# Reading a Two-Sided Interface: A Helix, a Tyrosine Loop and a Strand Edge

## The surface and the binder that covers it

The target surface here has two characters. One side is a helix with a leucine-rich stripe, bordered by acidic and basic side chains. The other is a strand edge and its loops, rich in tyrosine, threonine and asparagine. The target is a DUF2098 family protein from Archaea, and the chain shown may be one domain of it. The binder is an 88-residue miniprotein that lays helix 2 along the target's helix and sets helix 3 and strand 2 against the loops and strands.

Structures and binding outcomes alike are computed here; none has been measured.

Target sequence: MKVGDYAKYKNTGTIGKILDIKVEDDVTWALLDTYNLYYDITALEEAEPGEYRVVADKEKGLEEQLEELEKMKQTLEEVEKAISRITPSGT

Starting binder sequence: HIRFRVRARRDDTDAQLRAAQRLFRFARRNLPLSPRRRRLLARLIEVGREVGMLPKVNELIAHVLAQHGATVRPPPLPGGFETQVELN

Predicted structure:
């Protein structure tokens, strides 16, 4: 991996372009442009440039990130409700 | 110059929650966060826990720290993880 490559953070699926690489404390760190964080390169995998453009269009403020999580919560509640109708308890 | 570490296993939700809360507390104590931004981060932690997305929430809190000039290093995947924060 080198500056200009696209990488994906395995823990969260965040995709970014590598802006800087440095070695500190015997760890190689890569700075990704998405959140301006240094990631251990062992936590990164190669990503395709096409994946980056889709994710970059979705670079959002905290409000938009919260809206996505709330949608996930709502979806989870709807699934749980649907499961309850199939296997109701306490009827 | 402040440096601290937060450890949590990827598959340990309680430890991930504590890590997010520690990062948030650190941000509140060291950064000039608006009341709105504080509420957003608190809500992100709450909802993130409920939907199993605390690793992402930790990444977003780390992003807020980086926006204020911190150098932040999210944890690697294998084993436990440790977020390092450095303020100048």
């Amino acid at each position: 991996m080198k500056v200009g490559d696209y990488a994906k953070y395995k823990n969260t699926g965040t995709i970014g372009k590598i802006l800087d690489i440095k070695v500190e404390d015997d760890v190689t760190w890569a700075l990704l442009d998405t959140y301006n964080l240094y990631y251990d390169i062992t936590a990164l995998e190669e990503a395709e440039p096409g994946e980056y453009r889709v994710v970059a269009d979705k670079e959002k403020g905290l409000e938009e990130q919260l809206e996505e999580l709330e949608k996930m919560k709502q979806t989870l509640e709807e699934v749980e409700k649907a499961i309850s109708r199939i296997t109701p308890s306490g009827t | 110059h402040i440096r601290f570490r937060v450890r949590a296993r990827r598959d340990d939700t309680d430890a991930q929650l504590r890590a997010a809360q520690r990062l948030f507390r650190f941000a509140r104590r060291n950064l000039p966060l608006s009341p709105r931004r504080r509420r957003l981060l608190a809500r992100l932690i709450e909802v993130g826990r409920e939907v199993g997305m605390l690793p992402k929430v930790n990444e977003l809190i780390a992003h807020v720290l980086a926006q204020h000039g911190a150098t932040v290093r999210p944890p690697p995947l294998p084993g436990g993880f440790e977020t390092q924060v450095e303020l100048n």

In the starting model, binder Leu40, Leu41, Leu44 and Val47 cover target Leu62, Leu66 and Leu69. Binder Glu59 and Lys56 reach the polar loop around target Thr12, Thr14 and Tyr35, while binder strand 2 runs beside target Leu37 to Asp40. Each variant below is compared with the reference, meaning the best design so far.

## Helix 2 on the leucine stripe, helix 3 on the tyrosine loop

The R36N/K56I/A66N variant, set against the reference, is predicted to be a weaker binder of the target, and the reference stands. In helix 2, Arg36 forms a salt bridge with target Glu63; Asn36 has no steady contact. In helix 3, Lys56 packs on target Thr12 and hydrogen-bonds to Thr14 and Tyr35, whereas Ile56 keeps only the packing. Asn66 gains a side-chain hydrogen bond to the backbone of target Asn36. Isoleucine's inability to hydrogen-bond probably contributes, but the three replacements are not separated.

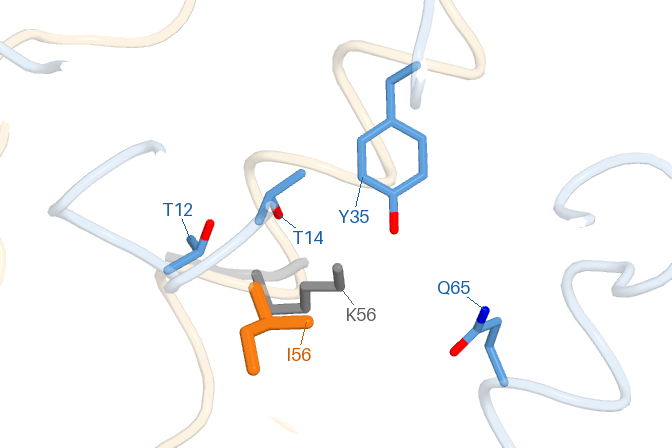
Close-up of K56I, with the old side chain in gray, the new one in orange and target residues Thr12, Thr14, Tyr35 and Gln65 in blue. These views use one predicted model apiece and draw its polar contacts as dashes; the text counts only contacts that most of the models share.

If V47H/E59Y is introduced into the binder, binding to the target is predicted to weaken greatly, so neither replacement is kept. Val47 in helix 2 packs on target Leu66, Leu69, Glu70 and Lys73. Glu59 in helix 3 packs on target Tyr9, Thr12, Thr14 and Tyr35 and hydrogen-bonds to Thr12, Thr14 and Tyr39. The model settles on no reliable arrangement for the variant, so its new contacts cannot be read. Tyrosine's lack of a negative charge may matter at position 59, though histidine at 47 could share the blame.

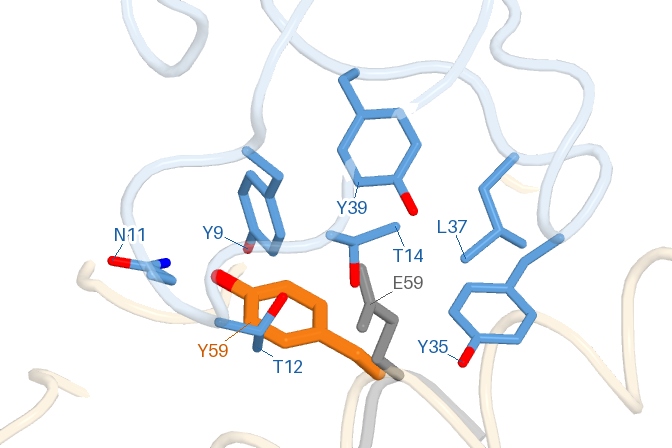
Close-up of E59Y, the variant laid onto the earlier design's pose, with target residues Tyr9, Asn11, Thr12, Thr14, Tyr35, Leu37 and Tyr39.

Variant R36I/L41Y: target affinity versus the reference is predicted to be higher, and both replacements are carried forward. Ile36 gives up the salt bridge to target Glu63 and finds no steady contact in its place. Tyr41, also in helix 2, packs on target Leu62 just as Leu41 does, while nearby Leu44 loses its own packing on Leu62. These contacts do not explain the gain.

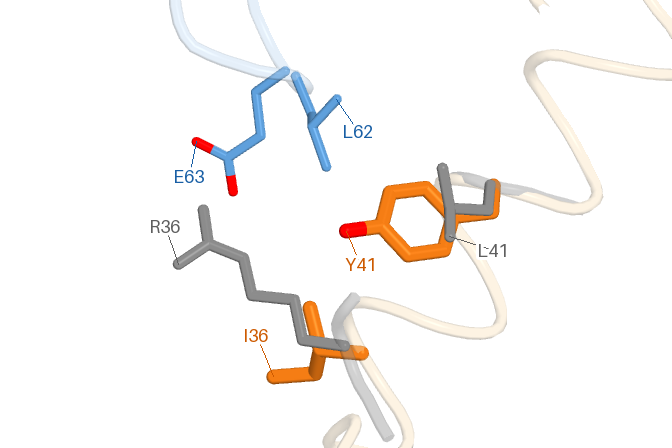
Close-up of R36I and L41Y, with target residues Leu62 and Glu63.

The short version for V51I/P76I: likely worse binding, by prediction, and the reference is unchanged. Near the end of helix 2, Val51 packs on target Met72, Lys73 and Leu76; Ile51 trades Met72 for Leu69. In strand 2, Pro76 packs on target Asp40, which Ile76 hardly reaches. Elsewhere, Leu44 loses target Gln65, Glu50 loses its packing on Lys73, and Ala66 loses Asn36. Isoleucine's greater bulk at 51 may disturb the fit, but the pair does not show which replacement costs more.

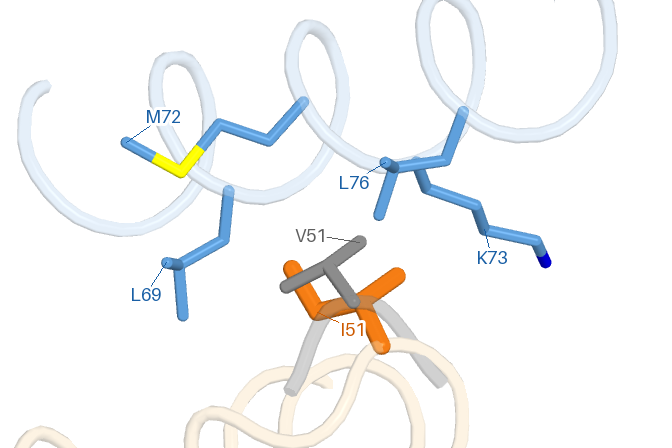
Close-up of V51I, with target residues Leu69, Met72, Lys73 and Leu76.

Think of L44M/H63F as a predicted downgrade to binding; the reference keeps its leucine and histidine. Leu44 in helix 2 packs on target Gln65 and Leu66, and Met44 retains only Leu66. His63 in helix 3 packs on target Tyr35 and hydrogen-bonds through its side chain to that residue's backbone. Phe63 still packs on Tyr35 and adds Leu62, but its side chain cannot hydrogen-bond, which is a likely part of the loss.

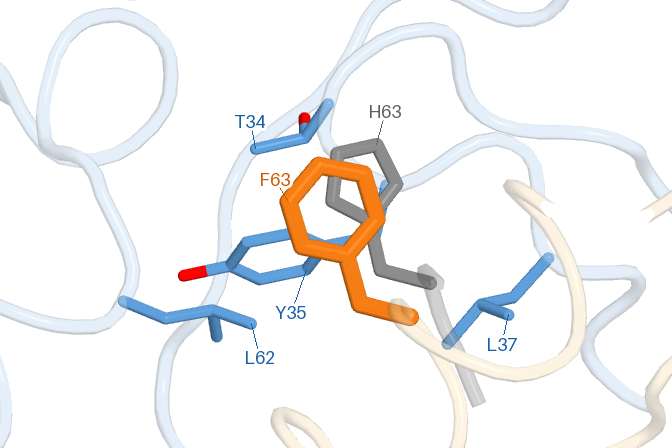
Close-up of H63F, with target residues Thr34, Tyr35, Leu37 and Leu62.

## Strand 2 and the charged flank of helix 2

Once L31V/P75R is introduced, the predicted interaction between this binder and the target strengthens, and the pair joins the reference. Residue 31 lies in a loop and has no steady target contact either way. In strand 2, Pro75 offers a backbone hydrogen bond to target Tyr9; Arg75 loses it but packs on Trp29 and Asp40. Neighboring Pro74 gains a backbone-to-backbone hydrogen bond with Asp40, and Pro76 gains packing on Ala43. A positive arginine beside the negative Asp40 is a reasonable explanation, though only an inferred one.

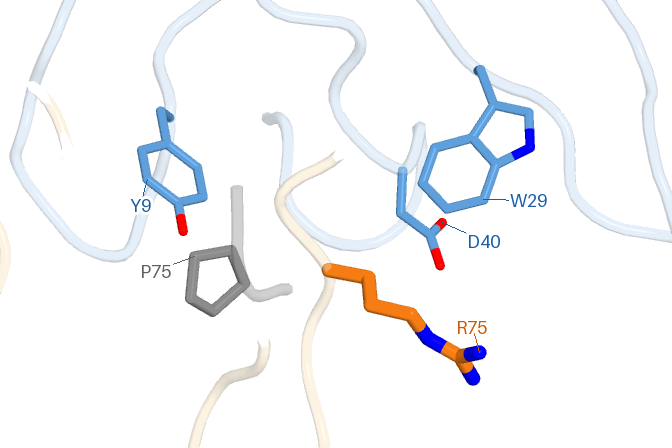
Close-up of P75R, with target residues Tyr9, Trp29 and Asp40.

The R43H/L44N/H63Y variant, set against the reference, is predicted to be a far weaker binder of the target, and it is set aside. Arg43 in helix 2 packs on target Leu66 and pairs with Glu70, despite the like charge of Lys73 nearby; His43 scarcely meets Glu70. Leu44 packs on target Leu62, Gln65, Leu66 and Leu69, and Asn44 keeps only Leu69. Tyr63 packs on Tyr35 without the histidine's hydrogen bond. Leu40 also lets go of Leu62 and Glu63. Polar asparagine probably suits the leucine stripe poorly, but all three sites lose contacts.

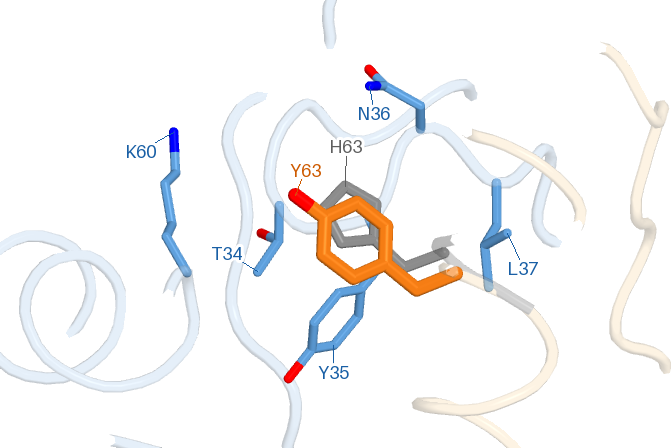
Close-up of H63Y, with target residues Thr34, Tyr35, Asn36, Leu37 and Lys60.

If R43E/V51A is introduced into the binder, binding to the target is predicted to weaken severely, and the reference remains as it was. Glu43 loses the salt bridge to target Glu70 and has only a marginal contact with Lys73. Ala51 loses all the packing that Val51 has on Met72, Lys73 and Leu76. The whole pose moves, and Leu40 and Tyr41 both leave Leu62. Putting a negative charge where arginine faces Glu70 is a likely cause, with the smaller alanine a possible second.

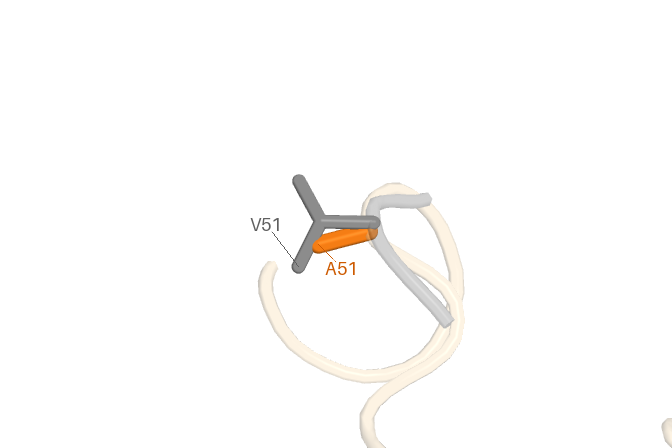
Close-up of V51A, the old binder laid onto the new pose, with no target residue close enough to be drawn.

Variant K56Y/V72A: target affinity versus the reference is predicted to be lower, and neither replacement is retained. Lys56 hydrogen-bonds to target Thr14 and Tyr35 and packs on Tyr35. Tyr56 keeps Tyr35 but exchanges the bond to Thr14 for one to Gln65. In strand 2, Ala72 preserves the backbone pairing with target Tyr38 but loses valine's packing on Leu37, as might be expected of a smaller side chain. The two effects cannot be weighed separately.

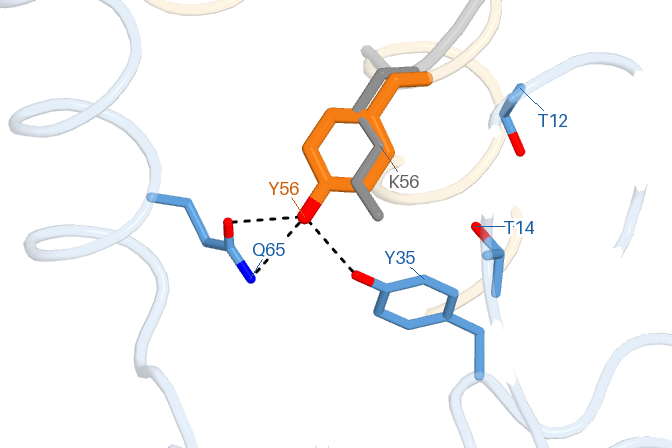
Close-up of K56Y, with target residues Thr12, Thr14, Tyr35 and Gln65.

## The Glu59 site and its surroundings

The short version for V47T/E59K: likely much worse binding, according to the model, and the reference holds. In the reference, Val47 packs on target Leu69, Glu70 and Lys73, and Glu59 keeps its packing and hydrogen bonds in the threonine and tyrosine pocket. With both replaced, the predicted placement is too uncertain to interpret. Reversing the charge at position 59 is a plausible cause, although threonine at 47 is also more polar than valine.

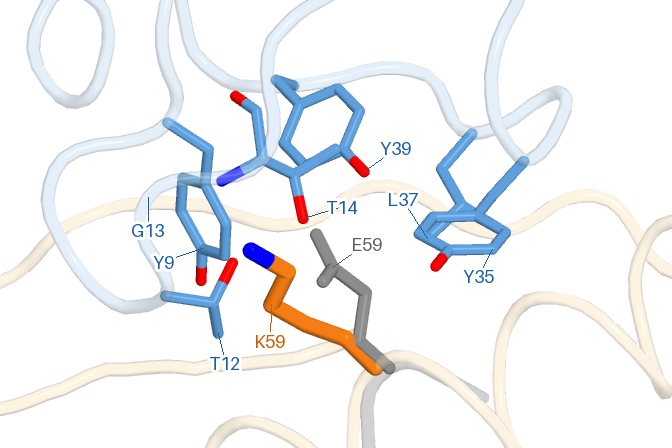
Close-up of E59K, the variant laid onto the earlier design's pose, with target residues Tyr9, Thr12, Gly13, Thr14, Tyr35, Leu37 and Tyr39.

Think of E59A/F81Y as a large predicted downgrade to binding, not carried forward. Phe81 in strand 3 packs on target Asn11, a small contact beside the many made by Glu59. Again no dependable pose emerges, so what Ala59 and Tyr81 touch is unknown. Alanine's side chain is short and cannot hydrogen-bond, which would leave the polar pocket unsatisfied if the binder sat as before.

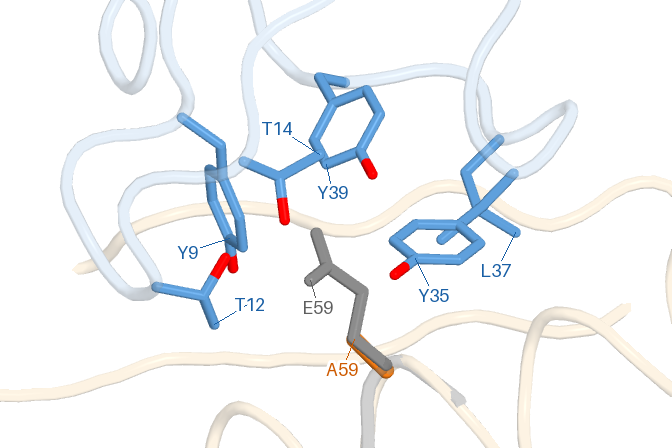
Close-up of E59A, the variant laid onto the earlier design's pose, with target residues Tyr9, Thr12, Thr14, Tyr35, Leu37 and Tyr39.

Once Y41E/E59S is introduced, the predicted interaction between this binder and the target weakens greatly, and the reference is kept. Here the contacts can be read. Ser59 packs on target Tyr35 but loses every hydrogen bond that Glu59 makes, and Lys56 loses its bond to Thr14. Glu41 only grazes target Leu62, where Tyr41 packs. Serine is probably too short for the pocket, while a charged residue facing a leucine may add to the cost.

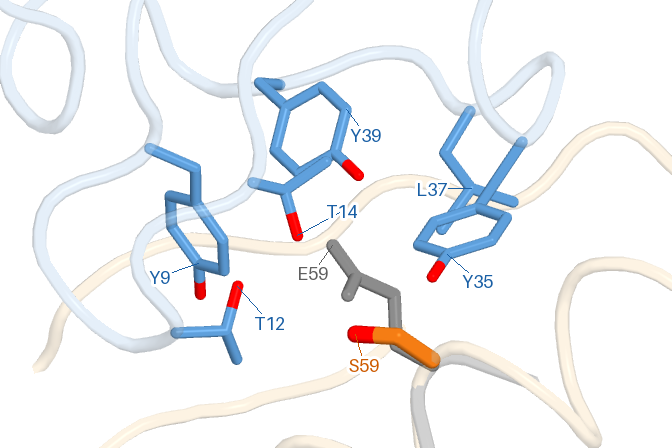
Close-up of E59S, with target residues Tyr9, Thr12, Thr14, Tyr35, Leu37 and Tyr39.

The V51G/L60V/P76I variant, set against the reference, is predicted to be an equivalent binder of the target, so the reference stays. Gly51 has no steady contact, and Val60 in helix 3 keeps target Tyr35 but drops Gln65. Ile76 gives up Asp40, keeps Ala43 and adds Tyr9, Lys10 and Asn11. The pose shifts: Leu40 and Tyr41 leave Leu62, while Ser34 and Arg37 gain polar contacts with target Glu70. Gains and losses may offset one another.

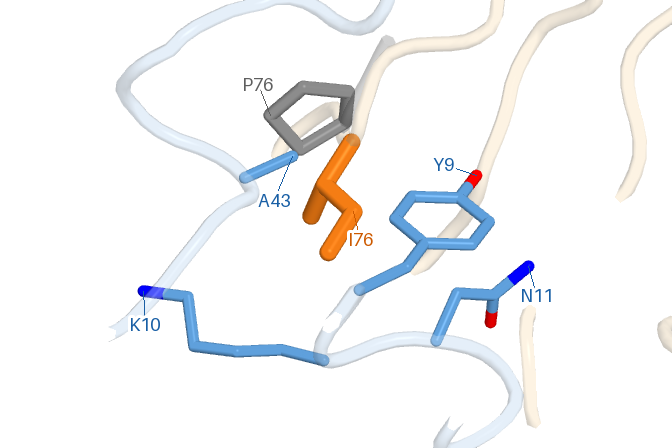
Close-up of P76I, the old binder laid onto the new pose, with target residues Tyr9, Lys10, Asn11 and Ala43.

If E59W/R73Y is introduced into the binder, binding to the target is predicted to weaken sharply, and both original residues remain. Arg73 in strand 2 forms a salt bridge with target Glu24 and packs on Trp29, although Lys22 brings a like charge close. The variant yields no trustworthy pose. Both replacements remove a charge, and tryptophan is also much bulkier than glutamate; either site could be responsible.

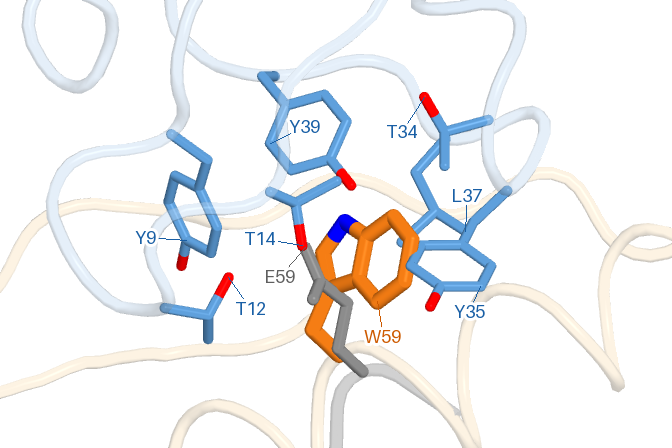
Close-up of E59W, the variant laid onto the earlier design's pose, with target residues Tyr9, Thr12, Thr14, Thr34, Tyr35, Leu37 and Tyr39.

## Strand 2 beside Tyr9, and the neighboring edges

Variant Y41L/M53R/P74M: target affinity versus the reference is predicted to be higher, and all three replacements are carried forward. Position 41 returns to leucine and still packs on target Leu62. Arg53, at the start of helix 3, packs on Leu69 and Met72 as Met53 does. In strand 2, Met74 keeps Pro74's contacts with Leu37, Tyr39 and the Asp40 backbone, then adds packing on Tyr9 and a backbone pairing with Tyr38. Arg37 and Val64 also gain Leu62. Methionine's extended hydrophobic side chain may account for the added cover over Tyr9, but the gain belongs to the set.

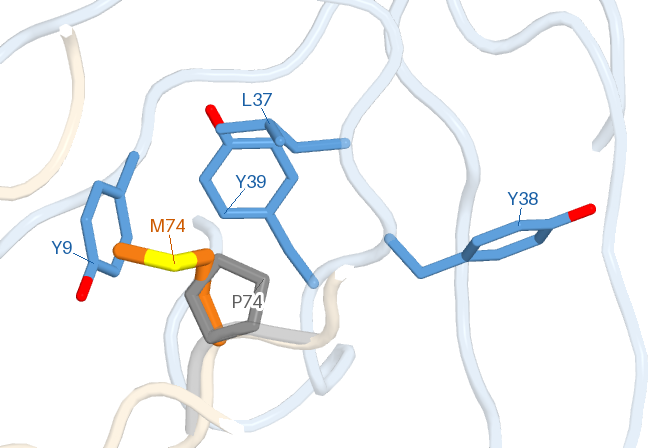
Close-up of P74M, with target residues Tyr9, Leu37, Tyr38 and Tyr39.

The short version for E59R/P76N: likely far worse binding, as predicted, and the reference is unchanged. Arg59 keeps a hydrogen bond to target Thr12 and packing on Tyr35 but loses the bonds to Thr14 and Tyr39. Lys56 turns away from Thr12, Thr14 and Tyr35 toward target Gln65 and Glu68. Asn76 gains a hydrogen bond to Tyr9 and loses Asp40. The new salt bridge between Arg75 and Asp40 does not rescue the prediction. Two positive side chains close together, at 56 and 59, may repel each other.

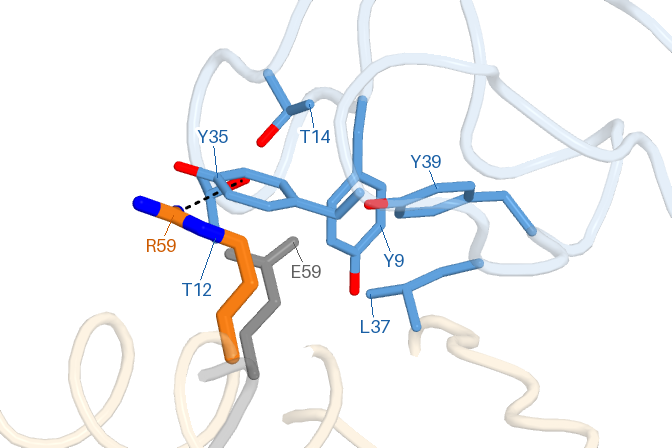
Close-up of E59R, with target residues Tyr9, Thr12, Thr14, Tyr35, Leu37 and Tyr39.

Think of M74L/F81K as a neutral edit for binding, at least by prediction; the reference is left as it is. Leu74 keeps target Tyr9, Tyr39 and both backbone pairings but loses Leu37. Lys81 has only a faint contact with Tyr9 and Asn11, where Phe81 packs on Asn11. Leucine and methionine are both hydrophobic, which may be why the exchange costs little.

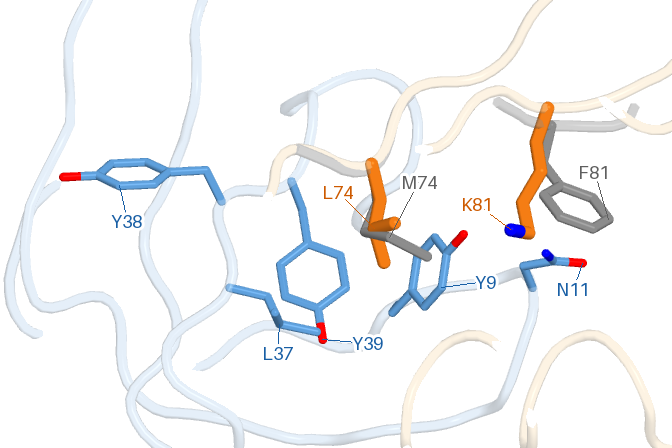
Close-up of M74L and F81K, with target residues Tyr9, Asn11, Leu37, Tyr38 and Tyr39.

## The assembled interface

The best design overall is the reference established by Y41L/M53R/P74M. It differs from the starting binder by L31V, R36I, M53R, P74M and P75R, with leucine back at position 41. It is predicted to bind far more strongly than the start, with a confidently modelled interface.

Best design sequence: HIRFRVRARRDDTDAQLRAAQRLFRFARRNVPLSPIRRRLLARLIEVGREVGRLPKVNELIAHVLAQHGATVRMRPLPGGFETQVELN

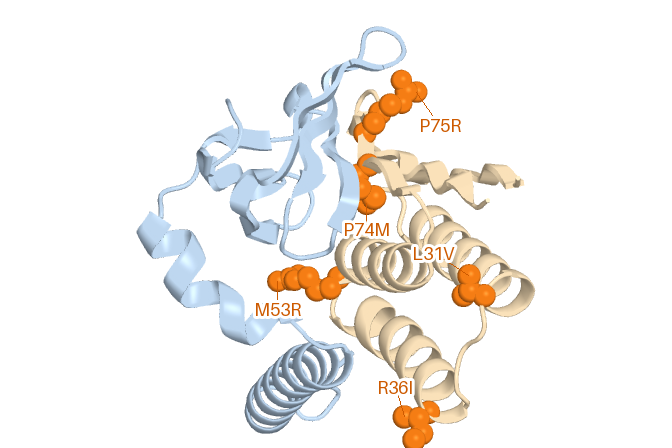
The whole final complex, with the target in pale blue, the binder in pale orange and the side chains that differ from the start as orange spheres.

## What this target wants from a binder

The predictions favor glutamate at binder position 59 above all. Tyrosine, lysine, alanine, serine, tryptophan and arginine each appear there in a variant predicted to be far weaker. Every one had a partner replacement, so the site is not strictly isolated, but the pattern is consistent. The pocket of target Thr12, Thr14, Tyr35 and Tyr39 appears to want an acidic, hydrogen-bonding side chain. Beside it, lysine at 56 and histidine at 63 look worth keeping for their hydrogen bonds.

Along the target's helix, the predictions favor hydrophobic side chains at 40, 44 and 47, facing the leucines. Position 41 accepts leucine or tyrosine; glutamate there appears only in a much weaker pair. Arginine at 43 suits target Glu70, and acidic or weakly reaching substitutes are best avoided. Valine at 51 makes good contacts, yet a variant with glycine there holds level, so its importance is uncertain. The salt bridge from Arg36 seems dispensable.

On strand 2, a hydrophobic residue at 74 suits Tyr9 and Tyr39, with methionine and leucine about equal in the predictions. Arginine at 75 fits beside Trp29 and Asp40, and valine at 72 covers Leu37. Arginine at 73 pairs with Glu24, though its only test came alongside a change at 59. Position 76 looks more tolerant, since isoleucine there appears in both a weaker and an equivalent variant.